# Designing a minibinder against a bacterial four helix bundle

An asparagine stands on the face of a target helix, between a lysine and an isoleucine on neighbouring turns. Its amide can both donate and accept hydrogen bonds, and it offers them in a setting that mixes charged and oily side chains. The target is a four helix bundle protein from a candidate phylum of bacteria, and the binder is a helical miniprotein of 75 residues.

Target sequence: MKVDDLIVYNKLFNLAIEIHYLTLEFPKYELYEIGSQLRRSSNSAPANLAEGFGNKYTKIYSISISRAQGEIRETVHHLKIAHRKSYLEKERLNYFLDQYDECGRMLYSLNLSILKKKNKSDS

Starting binder: DPQLEFFALRSKFLKLAAKVKRQTGGDPNTEASRAVKKASRRFNELRDKANRGEPITEDDVRSARRLYEEARRAA

Co-folded model of the target and the binder:
């Protein structure tokens, strides 16, 4: 099983690409400010998941999922700021918020699944 | 790479859709609004395909581009 088999990984990966193109619409001043922050955090979410994926030590895998969730929260934060600065419309903000909320729920369920599986195998 | 091309095209489409919504006041019964809705269904279908890990093909990109251009002309 590869990390690419995870729907949530693919969603986070593709969202990072969408964020990349979104940041190119921002004023040029923001390229290395909020645009850079958005690109970094959106890319880090799937990267953290990939780094921990399939680790035989479930704690390491679980920590990587938690780090991905943190990067999602940071990305959402920056998107809200970008909207308040009028860099994207409310409809586009709501699209990203909805997509990242779904990803967060999927990561939460994934983390519960790997922890329950470990507990059962120990029993 | 058709998947990267698809997401670049989708970014352009989302800008067009926002413009049409502003210009029509959200009226769903304009030619522009109907064309955007038709294109949106195809873009969403292909996004979901990519999220499932299925490859985006050159034919997929061509179909999305055709609908994007139809919406652009109608706007």
């Amino acid at each position: 099983m590869k990390v690419d088999d995870l729907i949530v990984y693919n969603k986070l990966f593709n969202l990072a690409i969408e964020i990349h193109y979104l940041t190119l619409e921002f004023p040029k001043y923001e390229l290395y400010e909020i645009g850079s922050q958005l690109r970094r955090s959106s890319n880090s979410a799937p990267a953290n998941l990939a780094e921990g994926f399939g680790n035989k030590y479930t704690k390491i895998y679980s920590i990587s999922i938690s780090r991905a969730q943190g990067e999602i929260r940071e990305t959402v934060h920056h998107l809200k700021i970008a909207h308040r600065k009028s860099y994207l419309e409310k409809e586009r903000l709501n699209y990203f918020l909805d997509q990242y909320d779904e990803c967060g729920r999927m990561l939460y369920s994934l983390n519960l699944s790997i922890l329950k599986k470990k507990n059962k195998s120990d029993s | 790479d058709p998947q990267l091309e698809f997401f670049a095209l989708r970014s352009k489409f989302l800008k067009l859709a926002a413009k049409v919504k502003r210009q029509t006041g959200g009226d769903p019964n304009t030619e522009a609004s109907r064309a955007v809705k038709k294109a949106s269904r195809r873009f969403n279908e292909l996004r979901d395909k990519a999220n499932r890990g299925e490859p985006i093909t050159e034919d997929d990109v061509r179909s999305a581009r055709r609908l994007y251009e139809e919406a652009r002309r109608a706007a």

All structures and binding effects here, however plausible, are computed and have not been measured.

The asparagine is the target's Asn14. Initially, the binder's first helix runs past it and along the target's Ile17, Glu18, Tyr21 and Glu25, also reaching Glu91 and Tyr95. The binder's second helix approaches the target's Asn10, Lys11 and Asn14. Each design is made from the best one so far, called the reference, and compared with it. The starting binder is the first reference.

## Where the two binder helices meet the target

What N51L does to predicted binding, relative to the reference, is reduce it sharply. The binder's Asn51, on the second helix, makes a backbone hydrogen bond with the target's Asn10, rests against Lys11 and hydrogen bonds to Asn14. Leucine is similar in size but has no polar side-chain atoms, and the variant cannot be placed reliably on the target. The amide is probably what is missed.

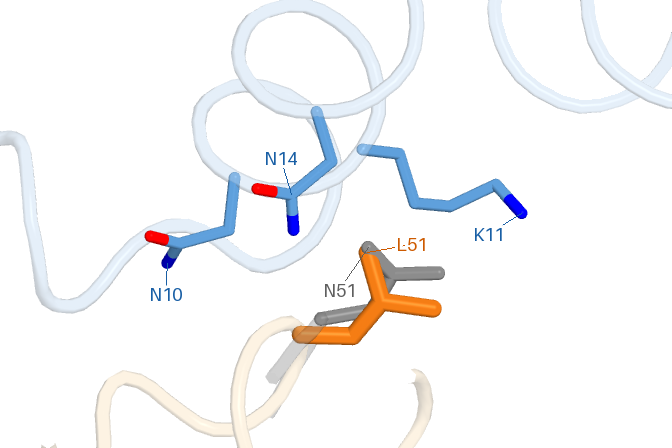
N51L beside the target's Asn10, Lys11 and Asn14, with the old side chain in gray, the new one in orange and target residues in blue. Here and below, any dashes link polar atoms that lie close in one sampled model; the text follows the consensus of the predictions, so the two can differ.

Following R47H, the binder is predicted to bind less tightly. Arg47, also on the second helix, only grazes the target's Tyr95, yet with histidine the binder's position becomes uncertain. So light a contact does little to explain the loss, though histidine does lack arginine's reach and dependable positive charge.

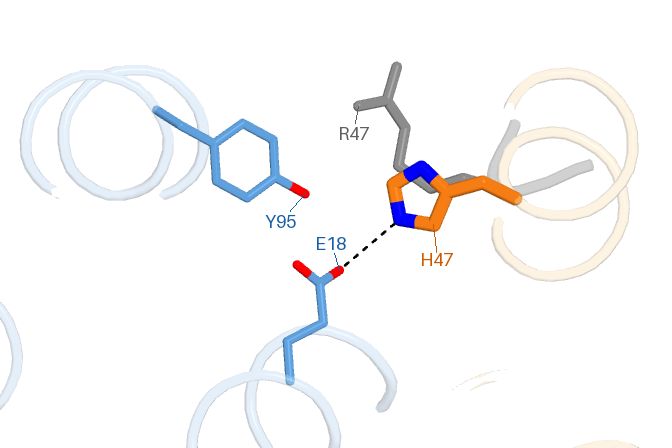
R47H with the target's Glu18 and Tyr95.

S11P+A50V is expected to leave the binder much less able to bind. The binder's Ser11 lies against the target's Tyr21, while its Ala50 brushes Asn10 and Asn14. The variant has no dependable bound arrangement. Proline could disrupt the first helix, and branched valine could crowd the second against the target, but this design cannot separate the two effects.

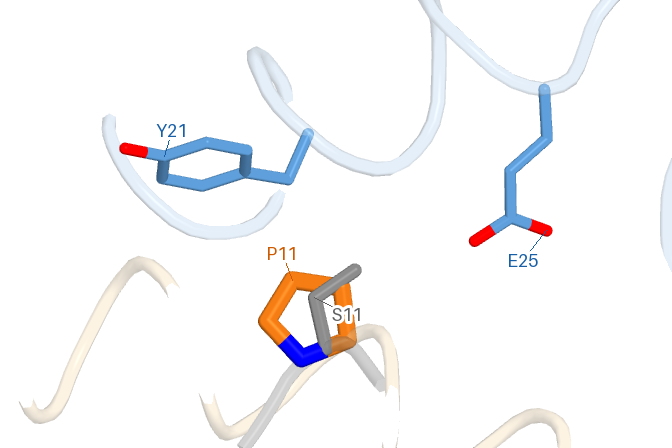
S11P, laid onto the earlier design's pose, with the target's Tyr21 and Glu25.

## Along the binder's first helix

For Q3M, we'd expect binding on par with the reference. Gln3, near the start of the helix, hydrogen bonds to the target's Asn14, whereas methionine only skims that residue. This particular hydrogen bond seems dispensable, perhaps because water serves an exposed glutamine about as well as the target does. The reference keeps Gln3.

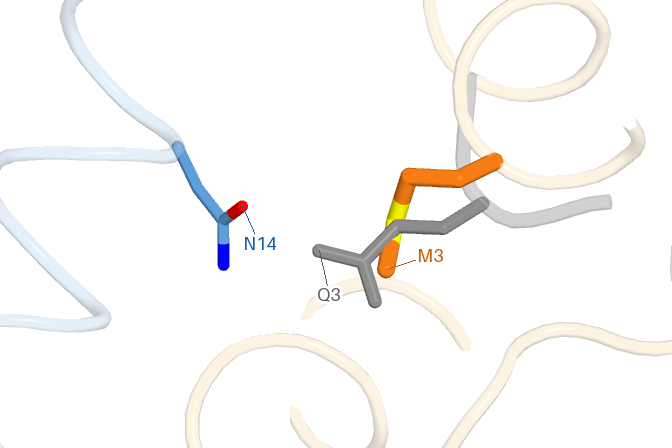
Q3M with the target's Asn14.

K15A does essentially nothing to predicted binding. The binder's Lys15 leans on the target's Glu25, and alanine makes no lasting contact. Opposite charges side by side can look important, but this pair appears to contribute little. The change is not carried forward.

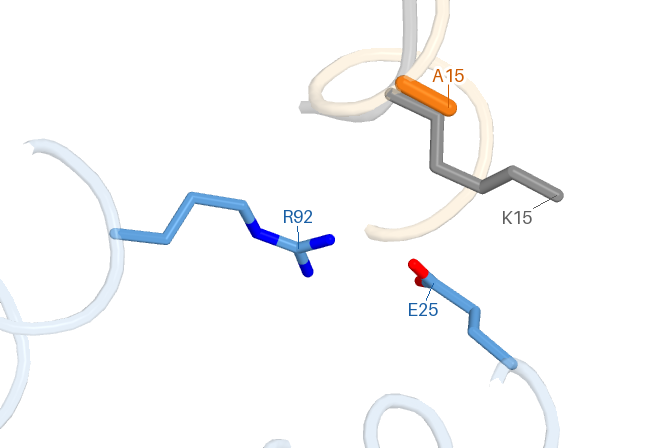
K15A with the target's Glu25 and Arg92.

Following F7M, the binder is predicted to bind far less tightly. Its Phe7 spreads across the target's Asn14, Ile17 and Glu18, and with methionine no trustworthy complex emerges. Both side chains are hydrophobic, so the likely difference is shape: a flexible chain replaces a broad, rigid ring.

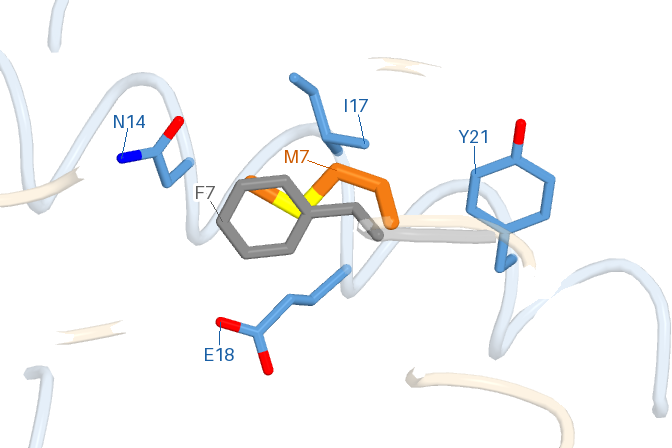
F7M, laid onto the earlier design's pose, with the target's Asn14, Ile17, Glu18 and Tyr21.

## Around the target's Asn14

A50S is expected to leave the binder better able to bind. Where Ala50 only brushes the target's Asn10 and Asn14, serine hydrogen bonds to Asn14. Farther away, the binder's Lys21 now also lies against the target's Glu91. The gain plausibly comes from adding a polar partner with almost no extra bulk. This design becomes the reference.

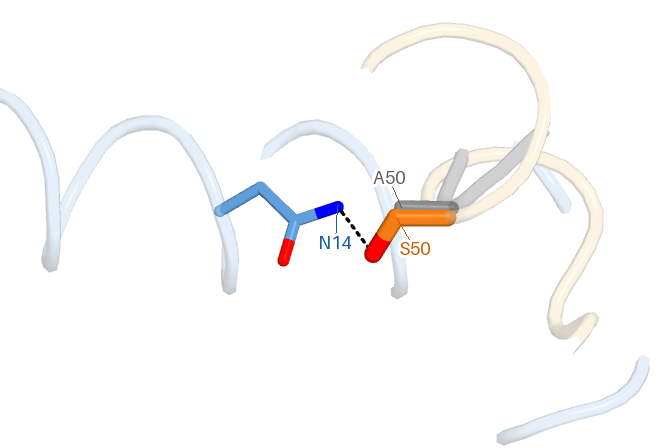
A50S with the target's Asn14.

For L4H+N51H, we'd expect much weaker binding than the reference's. The binder's Leu4 makes only glancing contact with the target's Ile17 and Tyr21, while Asn51 has its usual contacts with Asn10, Lys11 and Asn14. The variant's placement is unresolved. Histidine can hydrogen bond, but its ring may not reproduce the geometry of Asn51. The change at position 4 could also be responsible.

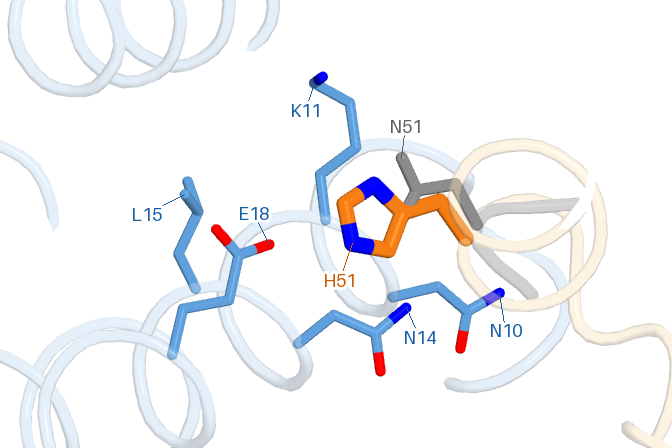
N51H, laid onto the earlier design's pose, with the target's Asn10, Lys11, Asn14, Leu15 and Glu18.

What F7L does to modelled binding is weaken it greatly. The ring that covers the target's Asn14, Ile17 and Glu18 gives way to a shorter, branched side chain, and the binder no longer settles into a credible position. Leucine is a good helix former and strongly hydrophobic, so together with methionine it suggests that this patch needs an aromatic face.

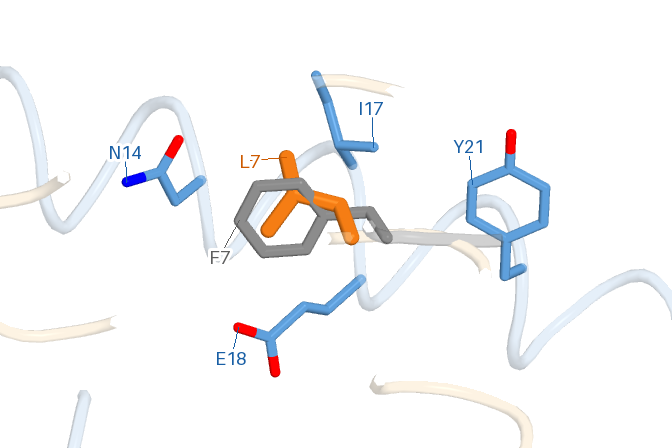
F7L with the target's Asn14, Ile17, Glu18 and Tyr21.

Following F7Y, the binder is predicted to bind less tightly, though the loss is smaller than with leucine or methionine. Tyrosine preserves the contacts with the target's Asn14, Ile17 and Glu18, reaches Tyr21 and adds a hydrogen bond to Asn14. The contacts alone therefore do not explain the result. The ring may preserve the fit while the hydroxyl costs more to strip of water than its new bond returns. Phe7 stays.

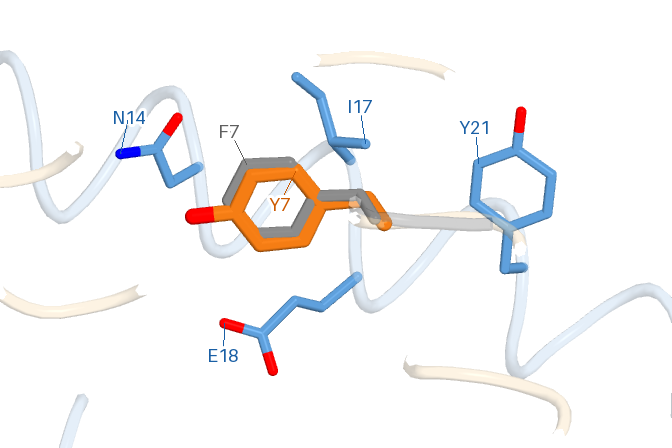
F7Y with the target's Asn14, Ile17, Glu18 and Tyr21.

N51T is expected to leave the binder far less able to bind. Threonine replaces the amide that sits among the target's Asn10, Lys11 and Asn14, and no reliable docking is found. It is polar, but shorter than asparagine and branched close to the backbone. Taken with leucine, it suggests that neither size nor polarity alone is enough at position 51.

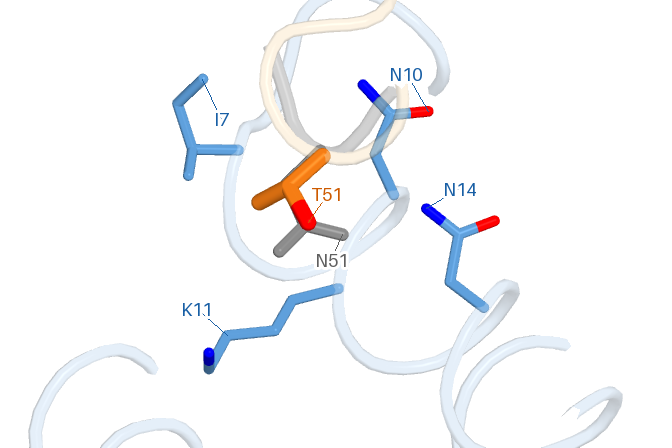
N51T with the target's Ile7, Asn10, Lys11 and Asn14.

For S50N, we'd expect binding well below that of the reference. The binder's Ser50 hydrogen bonds to the target's Asn14, and asparagine could in principle do the same, yet the variant cannot be positioned with any certainty. Since both alanine and serine are accommodated here, the larger amide probably lacks room.

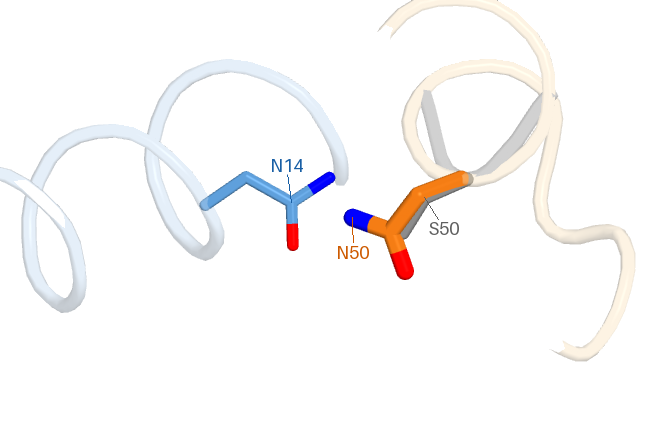
S50N, laid onto the earlier design's pose, with the target's Asn14.

## Across the target face, from Phe13 to Tyr95

R22L+R47H reduces predicted binding. In the current reference, the binder's Arg22 forms a salt bridge with the target's Glu89, and Arg47 hydrogen bonds to Tyr95. Leu22 has no stable partner on the target, while His47 hydrogen bonds to Glu18 instead. The binder's Ser11 also loses its contact with Tyr21, and Lys21 no longer lies against Glu91. R47H is unfavorable alone in the starting binder, so the loss cannot simply be assigned to the missing salt bridge.

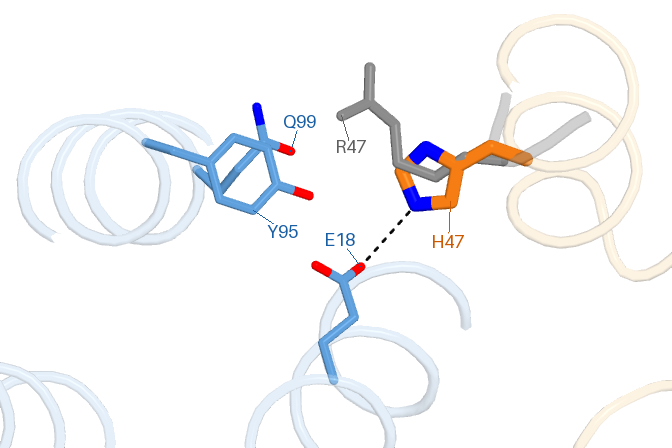
R47H with the target's Glu18, Tyr95 and Gln99.

Following S50Y, the binder is predicted to bind much less tightly. Tyrosine has a hydroxyl, as serine does, but carries it at the far end of a large ring. It is unlikely to stand in for Ser50 opposite the target's Asn14, and the model offers no convincing complex. Crowding is again the simplest reading.

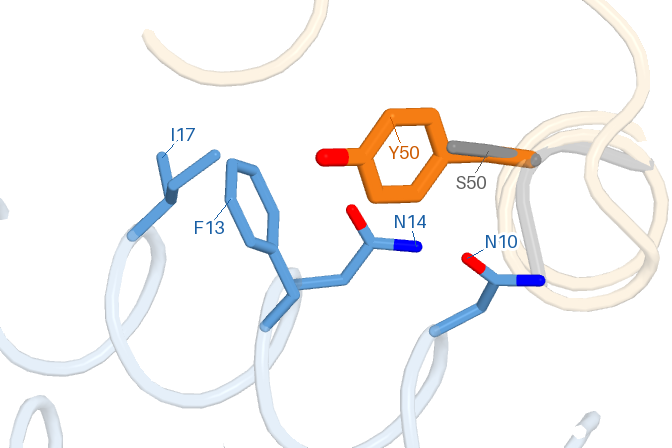
S50Y, laid onto the earlier design's pose, with the target's Asn10, Phe13, Asn14 and Ile17.

Q3F is expected to leave the binder better able to bind. It gives up the hydrogen bond from Gln3 to the target's Asn14 and sets a ring against Phe13 and Ile17. The binder's Phe7 now reaches the target's Tyr21 as well. Methionine at position 3 does not engage Phe13 and Ile17 and brings no predicted gain, so the benefit probably depends on a ring that covers this hydrophobic patch. This design becomes the reference.

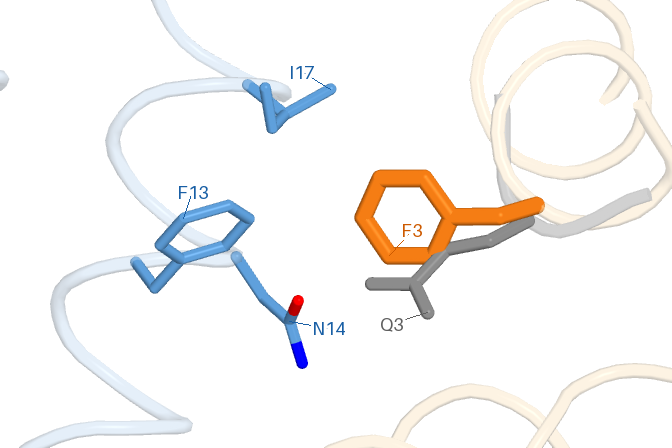
Q3F with the target's Phe13, Asn14 and Ile17.

For R10M+E58P, we'd expect much stronger binding than the reference's. The binder's Arg10 forms a salt bridge with the target's Glu18 and a hydrogen bond with Tyr95, whereas Met10 simply rests against Glu18. Position 58, on the binder's third helix, has no persistent target contact as either glutamate or proline.

Contacts shift elsewhere too. The binder's Leu14 meets the target's Tyr95, its Ala18 meets Glu89, and its Arg47 comes close to the like-charged Lys11. Meanwhile the binder's Ser11 no longer lies against Tyr21, Lys15 eases away from Glu25, and Lys21 loses its salt bridge to Glu91. Methionine may let the helix seat better by removing a charge that is costly to bury, and proline may stiffen the binder near the start of its third helix. Neither change is tested alone, so the credit belongs to the pair, and both enter the new reference.

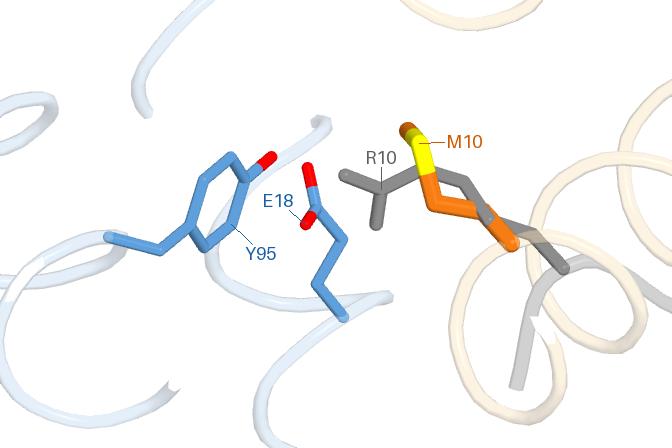
R10M with the target's Glu18 and Tyr95.

## The second helix and the charged rim

What S50F does to predicted binding is reduce it severely. Phenylalanine cannot make the hydrogen bond from Ser50 to the target's Asn14, and the variant's position on the target is left in doubt. Alanine lacks that bond too and is tolerated, so bulk is the likelier problem, as with asparagine and tyrosine.

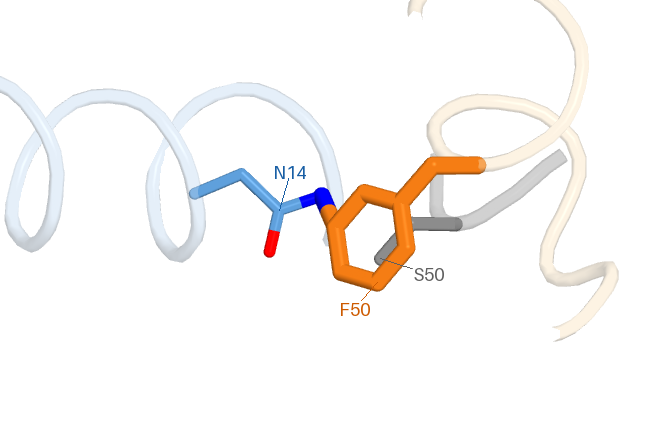
S50F with the target's Asn14.

Following K15D, the binder is predicted to bind about as tightly as the reference. Its Lys15 now makes only faint contact with the target's Glu25, Glu89 and Arg92. Aspartate forms a salt bridge with Arg92 but sits near the like-charged Glu25. The binder's Leu14 gains contact with Arg92, while its Ala18 loses contact with Glu89. These effects may cancel, or, as the alanine variant suggests, position 15 may simply matter little. The reference keeps Lys15.

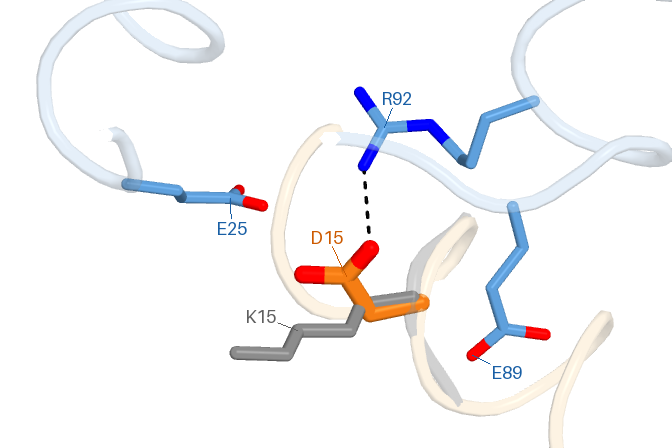
K15D with the target's Glu25, Glu89 and Arg92.

R52I is expected to leave the binder much less able to bind. Its Arg52 has only a marginal contact with the target's Asn10, yet the isoleucine variant has no well-defined place on the target. That contact does not account for so large an effect. A branched side chain might disturb the local backbone and with it the neighbouring Ser50 and Asn51.

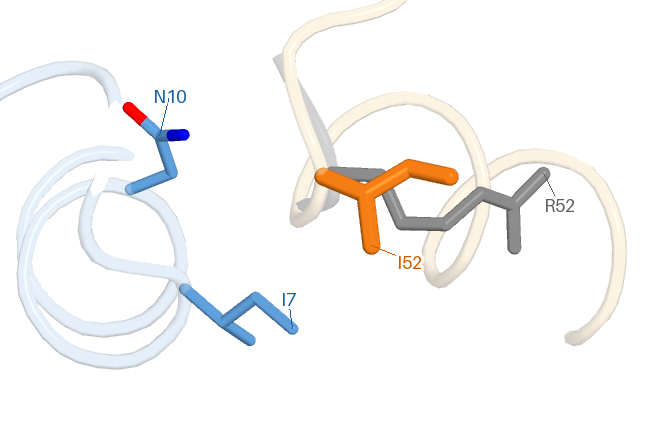
R52I, laid onto the earlier design's pose, with the target's Ile7 and Asn10.

## The whole interface

The best design overall carries Q3F+R10M+A50S+E58P. It is predicted to bind far better than the starting binder, and its interface is modelled with confidence.

Final binder: DPFLEFFALMSKFLKLAAKVKRQTGGDPNTEASRAVKKASRRFNELRDKSNRGEPITPDDVRSARRLYEEARRAA

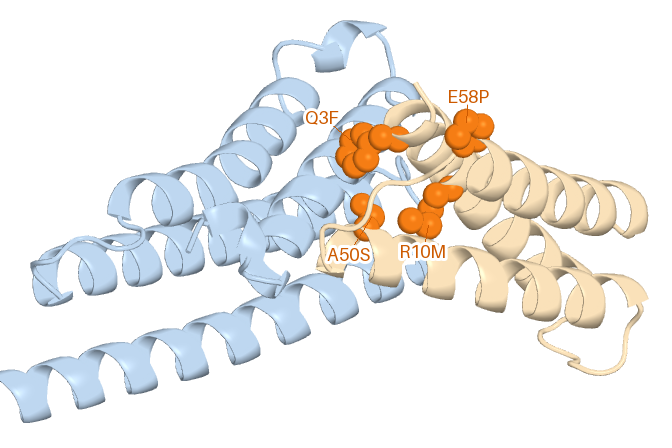
The final complex, with the target in pale blue, the binder in pale orange and the side chains that differ from the start as orange spheres.

The predictions favor aromatic rings on the binder's first helix: Phe3 against the target's Phe13 and Ile17, and Phe7 across Asn14, Ile17, Glu18 and Tyr21. On the second helix they favor compact polar partners for the target's Asn14, namely a small serine at position 50 and an asparagine at 51, which also engages Asn10 and Lys11. Met10, beside the target's Glu18, and Pro58 are favored as a pair.

Farther along, the modelled binder sets Ala8 against the target's Tyr21, Leu14 against Tyr95, Ala18 against Glu89 and Lys21 against Glu91. Its Ser11 hydrogen bonds to Glu25 and Arg92, and its Arg22 pairs with Glu89, though none of these positions is tested alone. Binder position 15 appears indifferent to charge.

The predictions argue against aliphatic side chains or an added hydroxyl at binder position 7, anything larger than serine at 50, and replacing Asn51. They also favor keeping Arg47 and Arg52, even though the contacts of those residues say little about why.